The target is a protein annotated as a cyclase, or possibly one domain of it. The site considered here spans helix, strand and loop, and the binder is an antibody Fv.

Target sequence: MVYVLIRHVVEDFSKWKPGFDEHGSTRKKSGSKGGMLFRTSDDPNSLAILFEWDTIENARKFTESAELKQKMEEVGVISKPEIIFLDKIEDVIV

Starting design: VH: QVQLVQSGAEVKKPGASVKVSCKASGYTKTSRLLHWVRQAPGQGLEWMGRIIPSSGDAKYAPRLQDRVTMTRDTSTSTVYMELSSLRSEDTAVYYCARFGFFINTYWGQGTTVTVSS VL: DVVMTQSPLSLPVTLGQPASISCKSSQSHLESEDNAERNWFQQRPGQSPRRLIYEVSERASGVPDRFSGSGSGTDFTLKISRVEAEDVGVYYCMQQDYYYATFGQGTRLEIK

This is the structural model for those sequences.
């Protein structure tokens, strides 16, 4: 299991969210195990997504694909996405 | 097919204001940052600012921020750029453009603004 | 304020020869630079600009493979492997982030 943190700004969350949800089957086929979607407290269109992925190879293949770049443009991503691949060290209990 | 269509040429006197429009057509699913870029005769490109059409949020080049205002009308898919306190050095072609962080770019046809006494 | 500095500003080239244009960003912090996107635009005489290169090195649709981009840090470069007559025009580097964009001064490419 690896983790992928994605940060980007969207033009309009309410227009972005349906397209993000529709793309979910493609993410699952690409190796995604799900994750958490966040927004910043002071800008509801500034988003963070922490995904679990089955392998780093599949995560890189998906995040670097032309298909994802086209989808991001389609759904209204308006900043350069920041994409960070992470290995989990531990769960922090408190 | 995406098109950005701008309002026609304008002649203004120093101290006046100008408001240029940019209307998008051919999109139904995309709404993106809209930039304004100007080019004085024989000069390079100068970025003026950008607006997010859905929210109206705008950012302006620091050199122009006291004189430039960008607004939009979401019902007509139209964005406006207004430049106040015009000077002769504001004579330029004014472009609206979409050049996001991805493959596609689109430019309006340009609007010539001439400031002369 | 970010300043984009191009070199050279005038570039006479013989047909069929290579050409190279450099651009330097005034941003000295790598963290800010990592969030910025770097582009090259071409403006042929009497035309609107068009994008040639985005994401430092990716060719836009329809751009011939004789155009290439490269760079790291604050420095990035546009190369033309063999200049053709249709390449005459002004070339601009550009850097953008979510808030701002900045063009370089332009490099006028001419056939000598």
């Amino acid at each position: 299991m690896v983790y992928v943190l994605i940060r980007h700004v969207v033009e309009d969350f309410s227009k972005w969210k349906p397209g993000f949800d529709e793309h979910g089957s493609t993410r699952k086929k690409s190796g995604s195990k799900g994750g958490m979607l966040f927004r910043t407290s002071d800008d509801p269109n500034s988003l963070a997504i922490l995904f679990e992925w089955d392998t780093i190879e599949n995560a890189r293949k998906f995040t670097e694909s032309a298909e994802l770049k086209q989808k991001m443009e389609e759904v209204g991503v308006i900043s350069k996405p920041e994409i960070i691949f992470l290995d989990k060290i531990e769960d922090v209990i408190v | 097919q995406v098109q950005l269509v701008q309002s026609g040429a304008e002649v203004k006197k120093p101290g006046a204001s100008v408001k240029v429009s940019c209307k998008a057509s051919g999109y139904t699913k995309t709404s993106r940052l809209l930039h304004w870029v100007r080019q004085a005769p024989g000069q390079g490109l100068e970025w003026m600012g950008r607006i997010i059409p859905s929210s109206g949020d705008a950012k302006y080049a620091p050199r122009l921020q006291d004189r430039v205002t960008m607004t939009r009308d979401t019902s007509t898919s139209t964005v406006y750029m207004e430049l106040s306190s015009l000077r002769s050095e504001d004579t330029a072609v004014y472009y609206c453009a979409r050049f996001g962080f991805f493959i596609n770019t689109y430019w309006g046809q340009g609007t010539t603004v001439t400031v002369s006494s | 304020d970010v300043v984009m500095t191009q070199s050279p500003l005038s570039l006479p080239v013989t047909l069929g020869q290579p050409a190279s244009i450099s651009c330097k960003s005034s941003q000295s912090h790598l963290e800010s630079e990592d969030n910025a996107e770097r582009n090259w635009f071409q403006q042929r005489p009497g035309q609107s600009p068009r994008r040639l290169i985005y994401e430092v090195s990716e060719r836009a649709s329809g751009v011939p493979d004789r155009f290439s981009g490269s760079g790291s840090g604050t420095d990035f470069t546009l190369k033309i492997s063999r200049v053709e007559a249709e390449d005459v025009g002004v070339y601009y580097c550009m850097q953008q982030d979510y808030y701002y964009a900045t063009f370089g001064q332009g490099t006028r490419l001419e056939i000598k």

The target's helices contribute Lys15, Lys69, Gln70, Met72, Glu73 and Glu74 to the site, its strands Val9 and Glu82, and its loops Glu11 and the stretch from Gly76 to Pro81. Binder residues are marked VH or VL and numbered sequentially along each chain. All structures and binding outcomes here are computed predictions, not measurements. Each design is built on and compared with the best so far, called the reference. The first reference is the starting design, which cannot be placed reliably on the target.

With VH L33W, in CDR-H1, the modelled complex seems more loosely bound. Tryptophan replaces a branched aliphatic side chain with a much larger double ring, but neither version docks reliably, so no contact explains the loss.

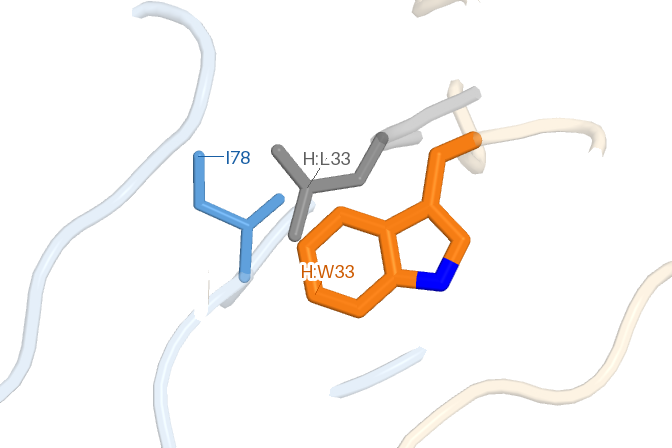
VH L33W is shown near target Ile78, with the old side chain gray, the new one orange and the target's residues blue. Each close-up shows one of several predicted models, with close polar atoms joined by dashes; only those that persist from model to model count as bonds in the text.

Carrying VH L33V, the binder is predicted to be no different from the reference. Its placement remains uncertain, and the shorter aliphatic side chain appears merely to be tolerated.

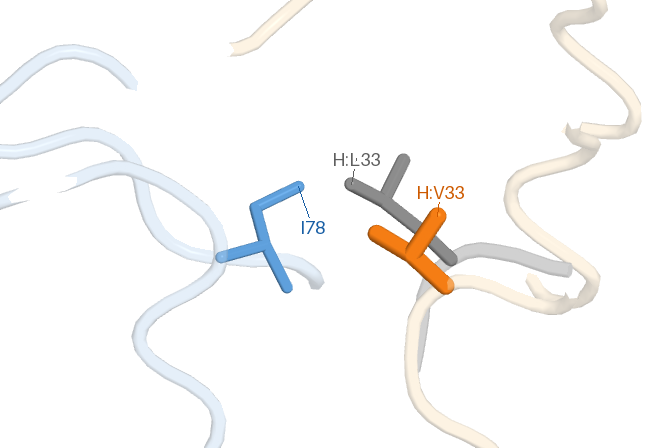
VH L33V is shown near target Ile78.

Checked in silico, VH L33F looks like a downgrade. There is again no dependable pose to inspect. Since both aromatics do worse and valine does not, the position may lack room for a ring. Leucine stays.

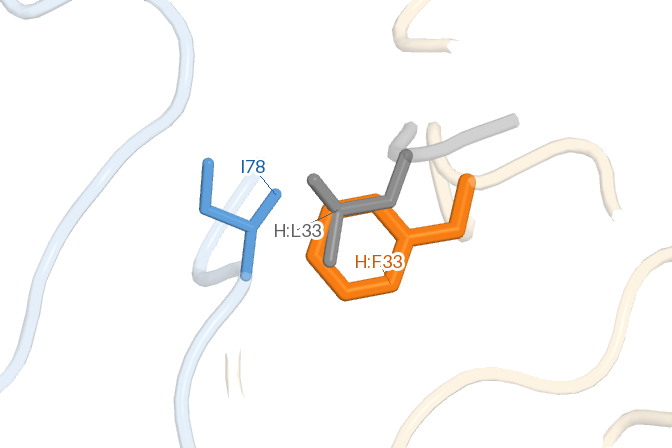
VH L33F is shown near target Ile78.

Carrying VH S31T/VL D34I, the computed complex appears as stable as the reference. One edit adds a methyl group in CDR-H1, and the other trades a charge for a hydrophobic side chain in CDR-L1. The docking stays unresolved, and neither is kept.

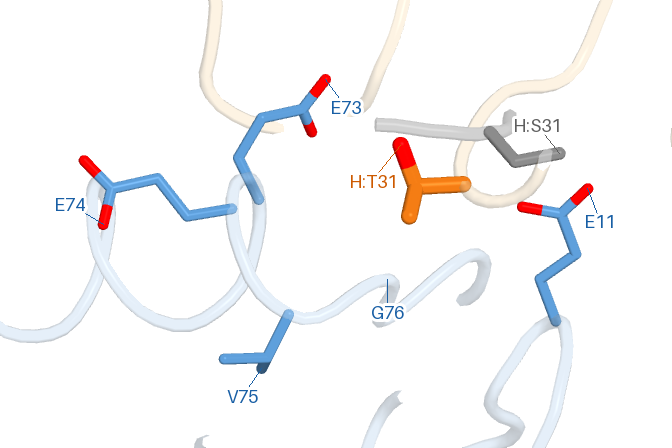
VH S31T is shown with target Glu11 and Glu73 through Gly76.

VL D34G has essentially no predicted effect on binding. Removing the side chain should make CDR-L1 more flexible, but the binder still finds no clear orientation, and aspartate remains.

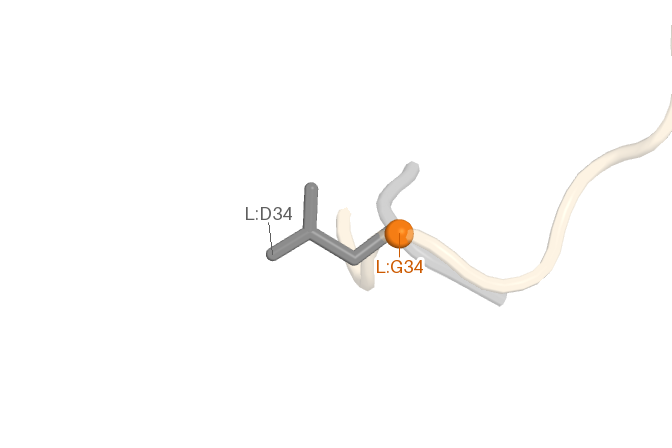
VL D34G is shown with no target residue close enough to draw.

With VL N35H, the modelled complex seems just as tightly bound. Exchanging an amide for an imidazole at this neighboring CDR-L1 position leaves the pose undefined, and the edit is set aside.

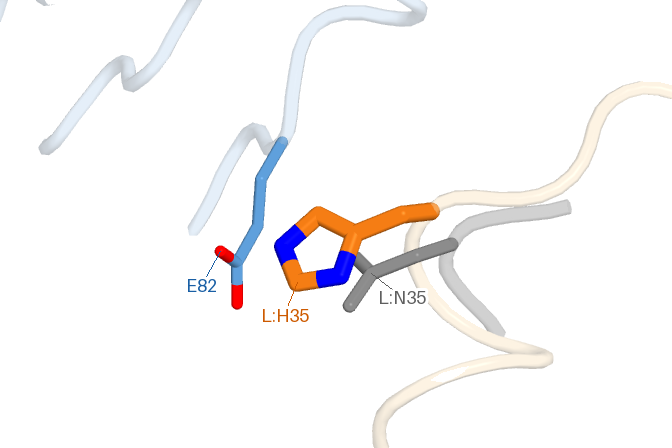
VL N35H is shown near target Glu82.

Carrying VL Y98L, in CDR-L3, the design is predicted to be a stronger binder than the reference. A credible pose now emerges, with the leucine resting against target Val9, Ile78 and Ser79. Valine and isoleucine offer an aliphatic patch, which plausibly suits leucine better than a larger, hydroxyl-bearing ring. This design becomes the reference.

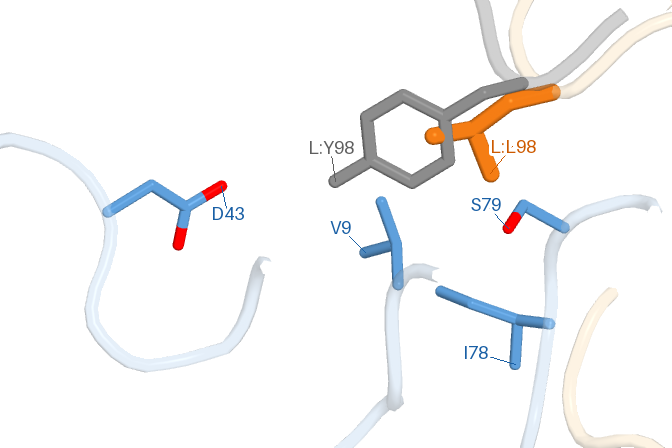
VL Y98L is shown with target Val9, Asp43, Ile78 and Ser79.

In silico, VL D34E/E37D looks like a wash. Both original CDR-L1 acids only graze target Lys80, as does the new VL Asp37. The longer VL Glu34 brings its negative charge near that of target Glu82, and VH Asn104 loses a backbone hydrogen bond to target Glu73. Neither change has an evident net cost, but the reference stands.

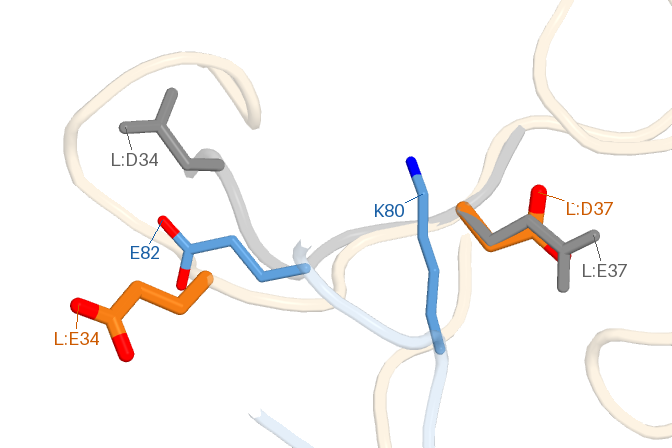
VL D34E/E37D is shown with target Lys80 and Glu82, the old binder laid onto the new pose.

Carrying VH S31P, the predicted complex appears as stable as the reference. The serine only brushes target Glu73, and proline makes no lasting contact, so there is probably little to lose here. The edit is not adopted.

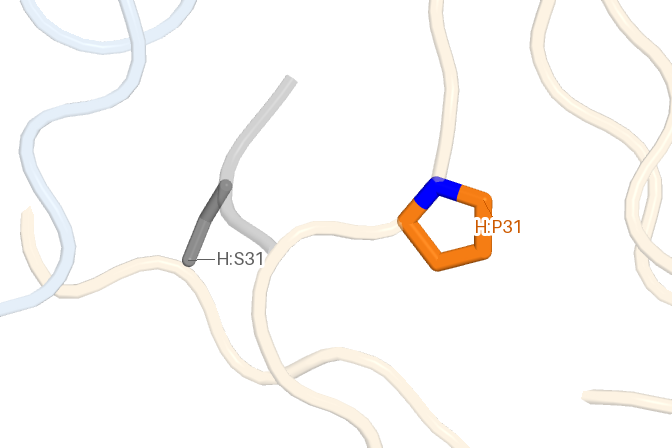
VH S31P is shown with the old binder laid onto the new pose and no target residue close enough to draw.

VH F101L, in CDR-H3, is computed to be neutral for binding. Leucine covers target Ile78, Ser79 and Lys80 just as phenylalanine does, suggesting that the ring is dispensable. Gains and losses elsewhere may cancel: for example, VH Phe102 gains a backbone hydrogen bond to target Glu73, while VL Ala36 loses one to target Lys80. The reference is unchanged.

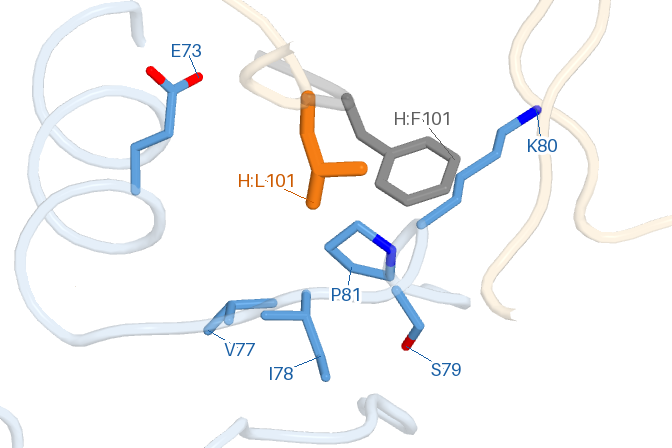
VH F101L is shown with target Glu73 and Val77 through Pro81.

With VH I52W, in CDR-H2, the modelled complex seems far more loosely bound. Isoleucine lies against target Glu11 and Ile78, whereas the tryptophan variant no longer docks reliably at all. The likely reason is that a bulky indole cannot fit this part of the interface. Isoleucine stays.

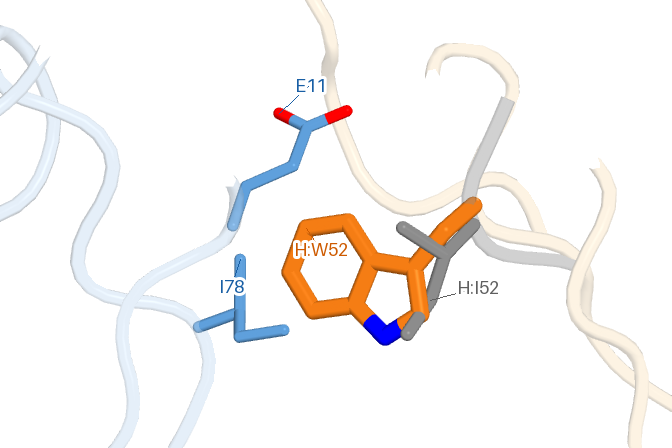
VH I52W is shown with target Glu11 and Ile78, the variant laid onto the earlier design's pose.

Carrying VH S31P/F101L and VL Q96W, the design is expected to bind more strongly than the reference. VH Leu101 retains phenylalanine's contacts with target Ile78, Ser79 and Lys80, and adds target Val77 and a backbone hydrogen bond to target Glu73. Meanwhile VH Phe102 leaves that valine and VH Asn104 leaves that glutamate. VH Pro31 gives up serine's faint contact, and VL position 96, in CDR-L3, has no steady partner on the target before or after.

Each VH edit is neutral alone, so the gain may come from an indirect effect of the tryptophan or from the combination. All three edits pass into the new reference.

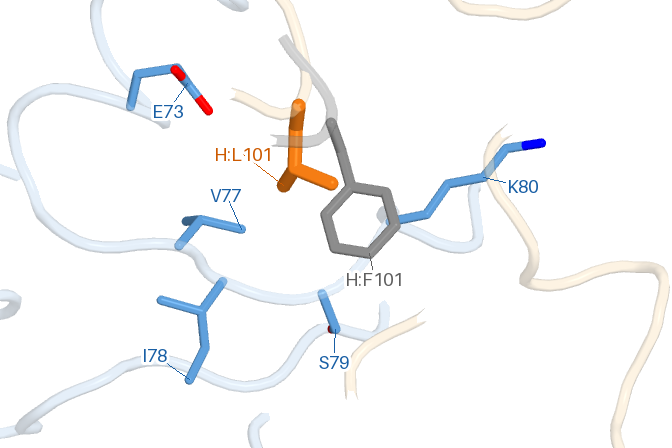
VH F101L is shown with target Glu73 and Val77 through Lys80.

Checked in silico, VH S54N/VL D34W looks like an even trade. In CDR-H2, asparagine still touches target Glu11 but exchanges serine's hydrogen bond to it for one to target Lys15. The tryptophan spreads over target Arg7, His8, Val9 and Ser79, where aspartate only skims target Lys80, and VL Asn35 now meets that lysine. A broader contact surface thus need not improve predicted binding, and neither edit is kept.

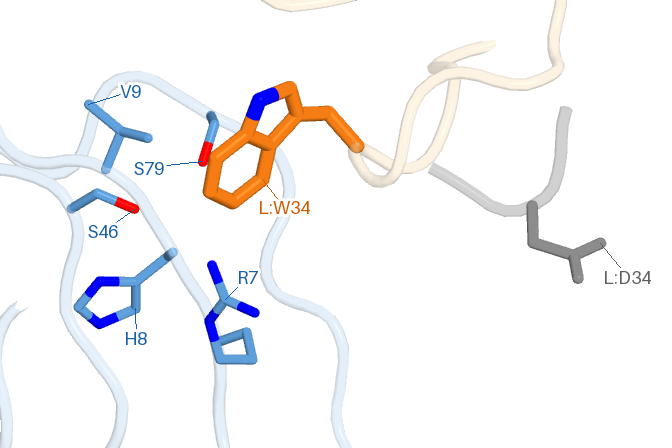
VL D34W is shown with target Arg7, His8, Val9, Ser46 and Ser79, the old binder laid onto the new pose.

Carrying VH K29P/R32K, in CDR-H1, the computed complex appears more stable than the reference. VH Arg32 forms a salt bridge with target Glu11 and hydrogen bonds to the backbone of target Glu73 and Glu74. Lysine gives these up, stays against target Glu11 and Gly76, and reaches target Ile78. Nearby, VH Thr30 settles against target Glu73 and Glu74, VH Gly100 gains a backbone hydrogen bond to target Glu73, and VH Leu101 loses target Val77.

Neither residue at VH position 29 holds the target, though proline may stiffen the loop. The gain could reflect a better-seated CDR-H1, but it cannot be assigned to either edit alone. Both are carried forward.

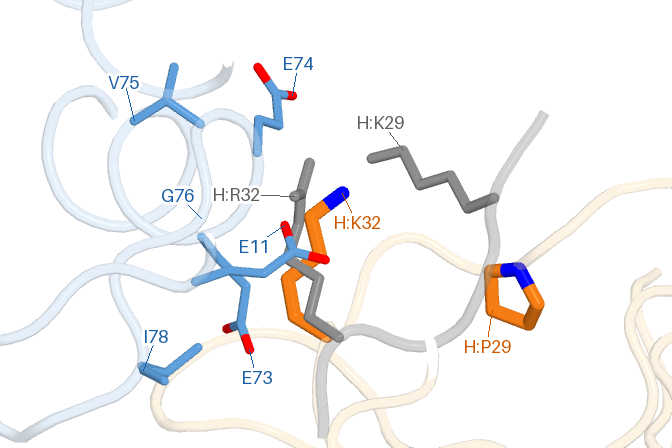
VH K29P/R32K is shown with target Glu11, Glu73 through Gly76, and Ile78.

VL E55Q, in CDR-L2, is predicted to be unfavorable for binding. Glutamate lies against target Lys69 and forms a salt bridge with it, while glutamine offers only a hydrogen bond. Hydrogen bonding to target Glu73 also shifts from VH Gly100 to VH Asn104. Because glutamate and glutamine are nearly the same size, the lost charge is the likeliest cause. Glutamate stays.

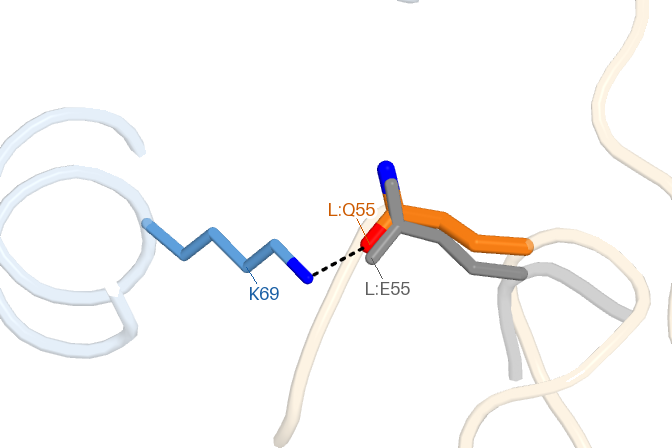
VL E55Q is shown with target Lys69.

With VH I103L, in CDR-H3, the modelled complex seems more tightly bound. Isoleucine touches target Glu73 and makes a backbone hydrogen bond to it, whereas leucine leans on target Gln70 instead. VH Phe102 also loses its backbone hydrogen bond to target Glu73, so the contacts alone do not explain the gain. Moving the side chain's branch away from the backbone may let the loop sit more easily against the helix. This design becomes the reference.

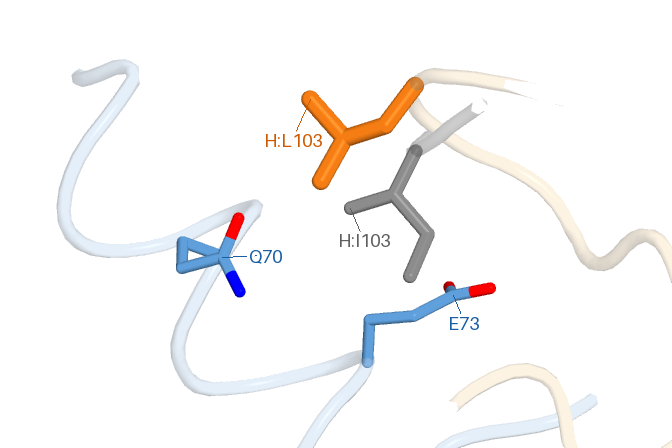
VH I103L is shown with target Gln70 and Glu73.

Carrying VL A36P, in CDR-L1, the binder is predicted to be no stronger or weaker than the reference. The backbone hydrogen bond to target Lys80 survives, presumably through the carbonyl, since proline has no amide hydrogen. VH Leu101 and Phe102 lose contact with target Ile78 and Pro81, respectively, without apparent penalty. Alanine is retained.

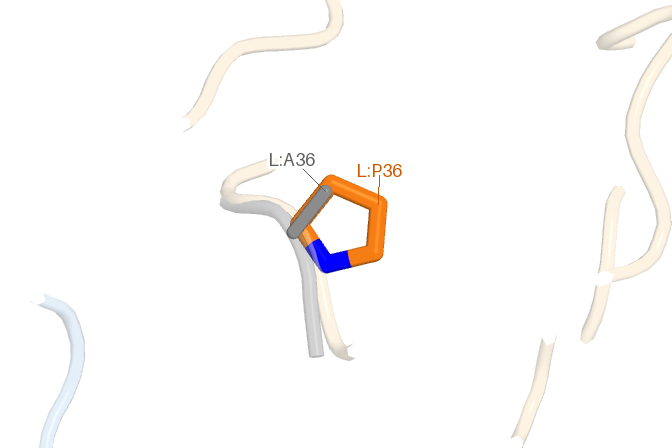
VL A36P is shown with no target residue drawn.

In silico, VH F102M looks like neither an upgrade nor a downgrade. The CDR-H3 phenylalanine rests on target Lys69, Met72 and Pro81, while methionine lies along target Lys69 and Gln70. VH residues 101 to 103 gain backbone hydrogen bonds to target Glu73 as VH Thr30 and Gly100 lose their contacts. The rearrangements seem to offset one another, and phenylalanine stays.

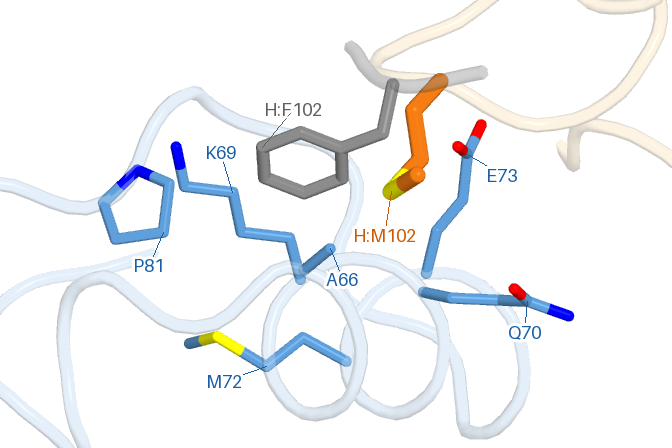
VH F102M is shown with target Ala66, Lys69, Gln70, Met72, Glu73 and Pro81.

The best design overall carries VH K29P/S31P/R32K/F101L/I103L and VL Q96W/Y98L. It is predicted to bind far better than the starting design, although its modelled interface is only moderately certain.

Final design: VH: QVQLVQSGAEVKKPGASVKVSCKASGYTPTPKLLHWVRQAPGQGLEWMGRIIPSSGDAKYAPRLQDRVTMTRDTSTSTVYMELSSLRSEDTAVYYCARFGLFLNTYWGQGTTVTVSS VL: DVVMTQSPLSLPVTLGQPASISCKSSQSHLESEDNAERNWFQQRPGQSPRRLIYEVSERASGVPDRFSGSGSGTDFTLKISRVEAEDVGVYYCMQWDLYYATFGQGTRLEIK

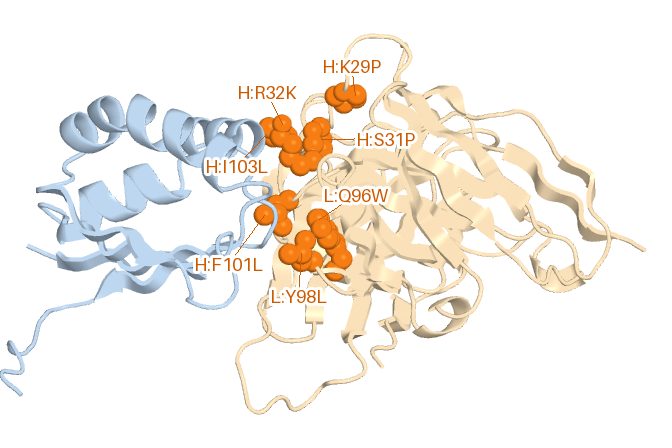
The whole final complex is shown with the target pale blue, the binder pale orange and the side chains that differ from the start as orange spheres.

Against this target, the predictions favor medium-sized aliphatic side chains gathered around target Ile78: VL Leu98, which also reaches target Val9, and VH Leu33, Ile52 and Leu101, joined by VH Lys32. Valine is tolerated at VH 33 and phenylalanine at VH 101. Along the helix, they favor leucine at VH 103 against target Gln70, phenylalanine or methionine at VH 102, and a negative charge at VL 55, which pairs with target Lys69 alongside VL Glu58. Hydrogen bonds from VH Ser54 to target Glu11, VH Gly100 to target Glu73 and VL Ala36 to target Lys80 complete the interface, though such bonds often shift without changing the outcome. The CDR-H1 prolines and VL Trp96 make no steady contact and are supported only as parts of combinations.

The predictions disfavor aromatic rings at VH 33, tyrosine at VL 98, loss of the charge at VL 55 and, most strongly, tryptophan at VH 52. None of the designs that alter CDR-L1 brings a gain, even when it covers more of the target.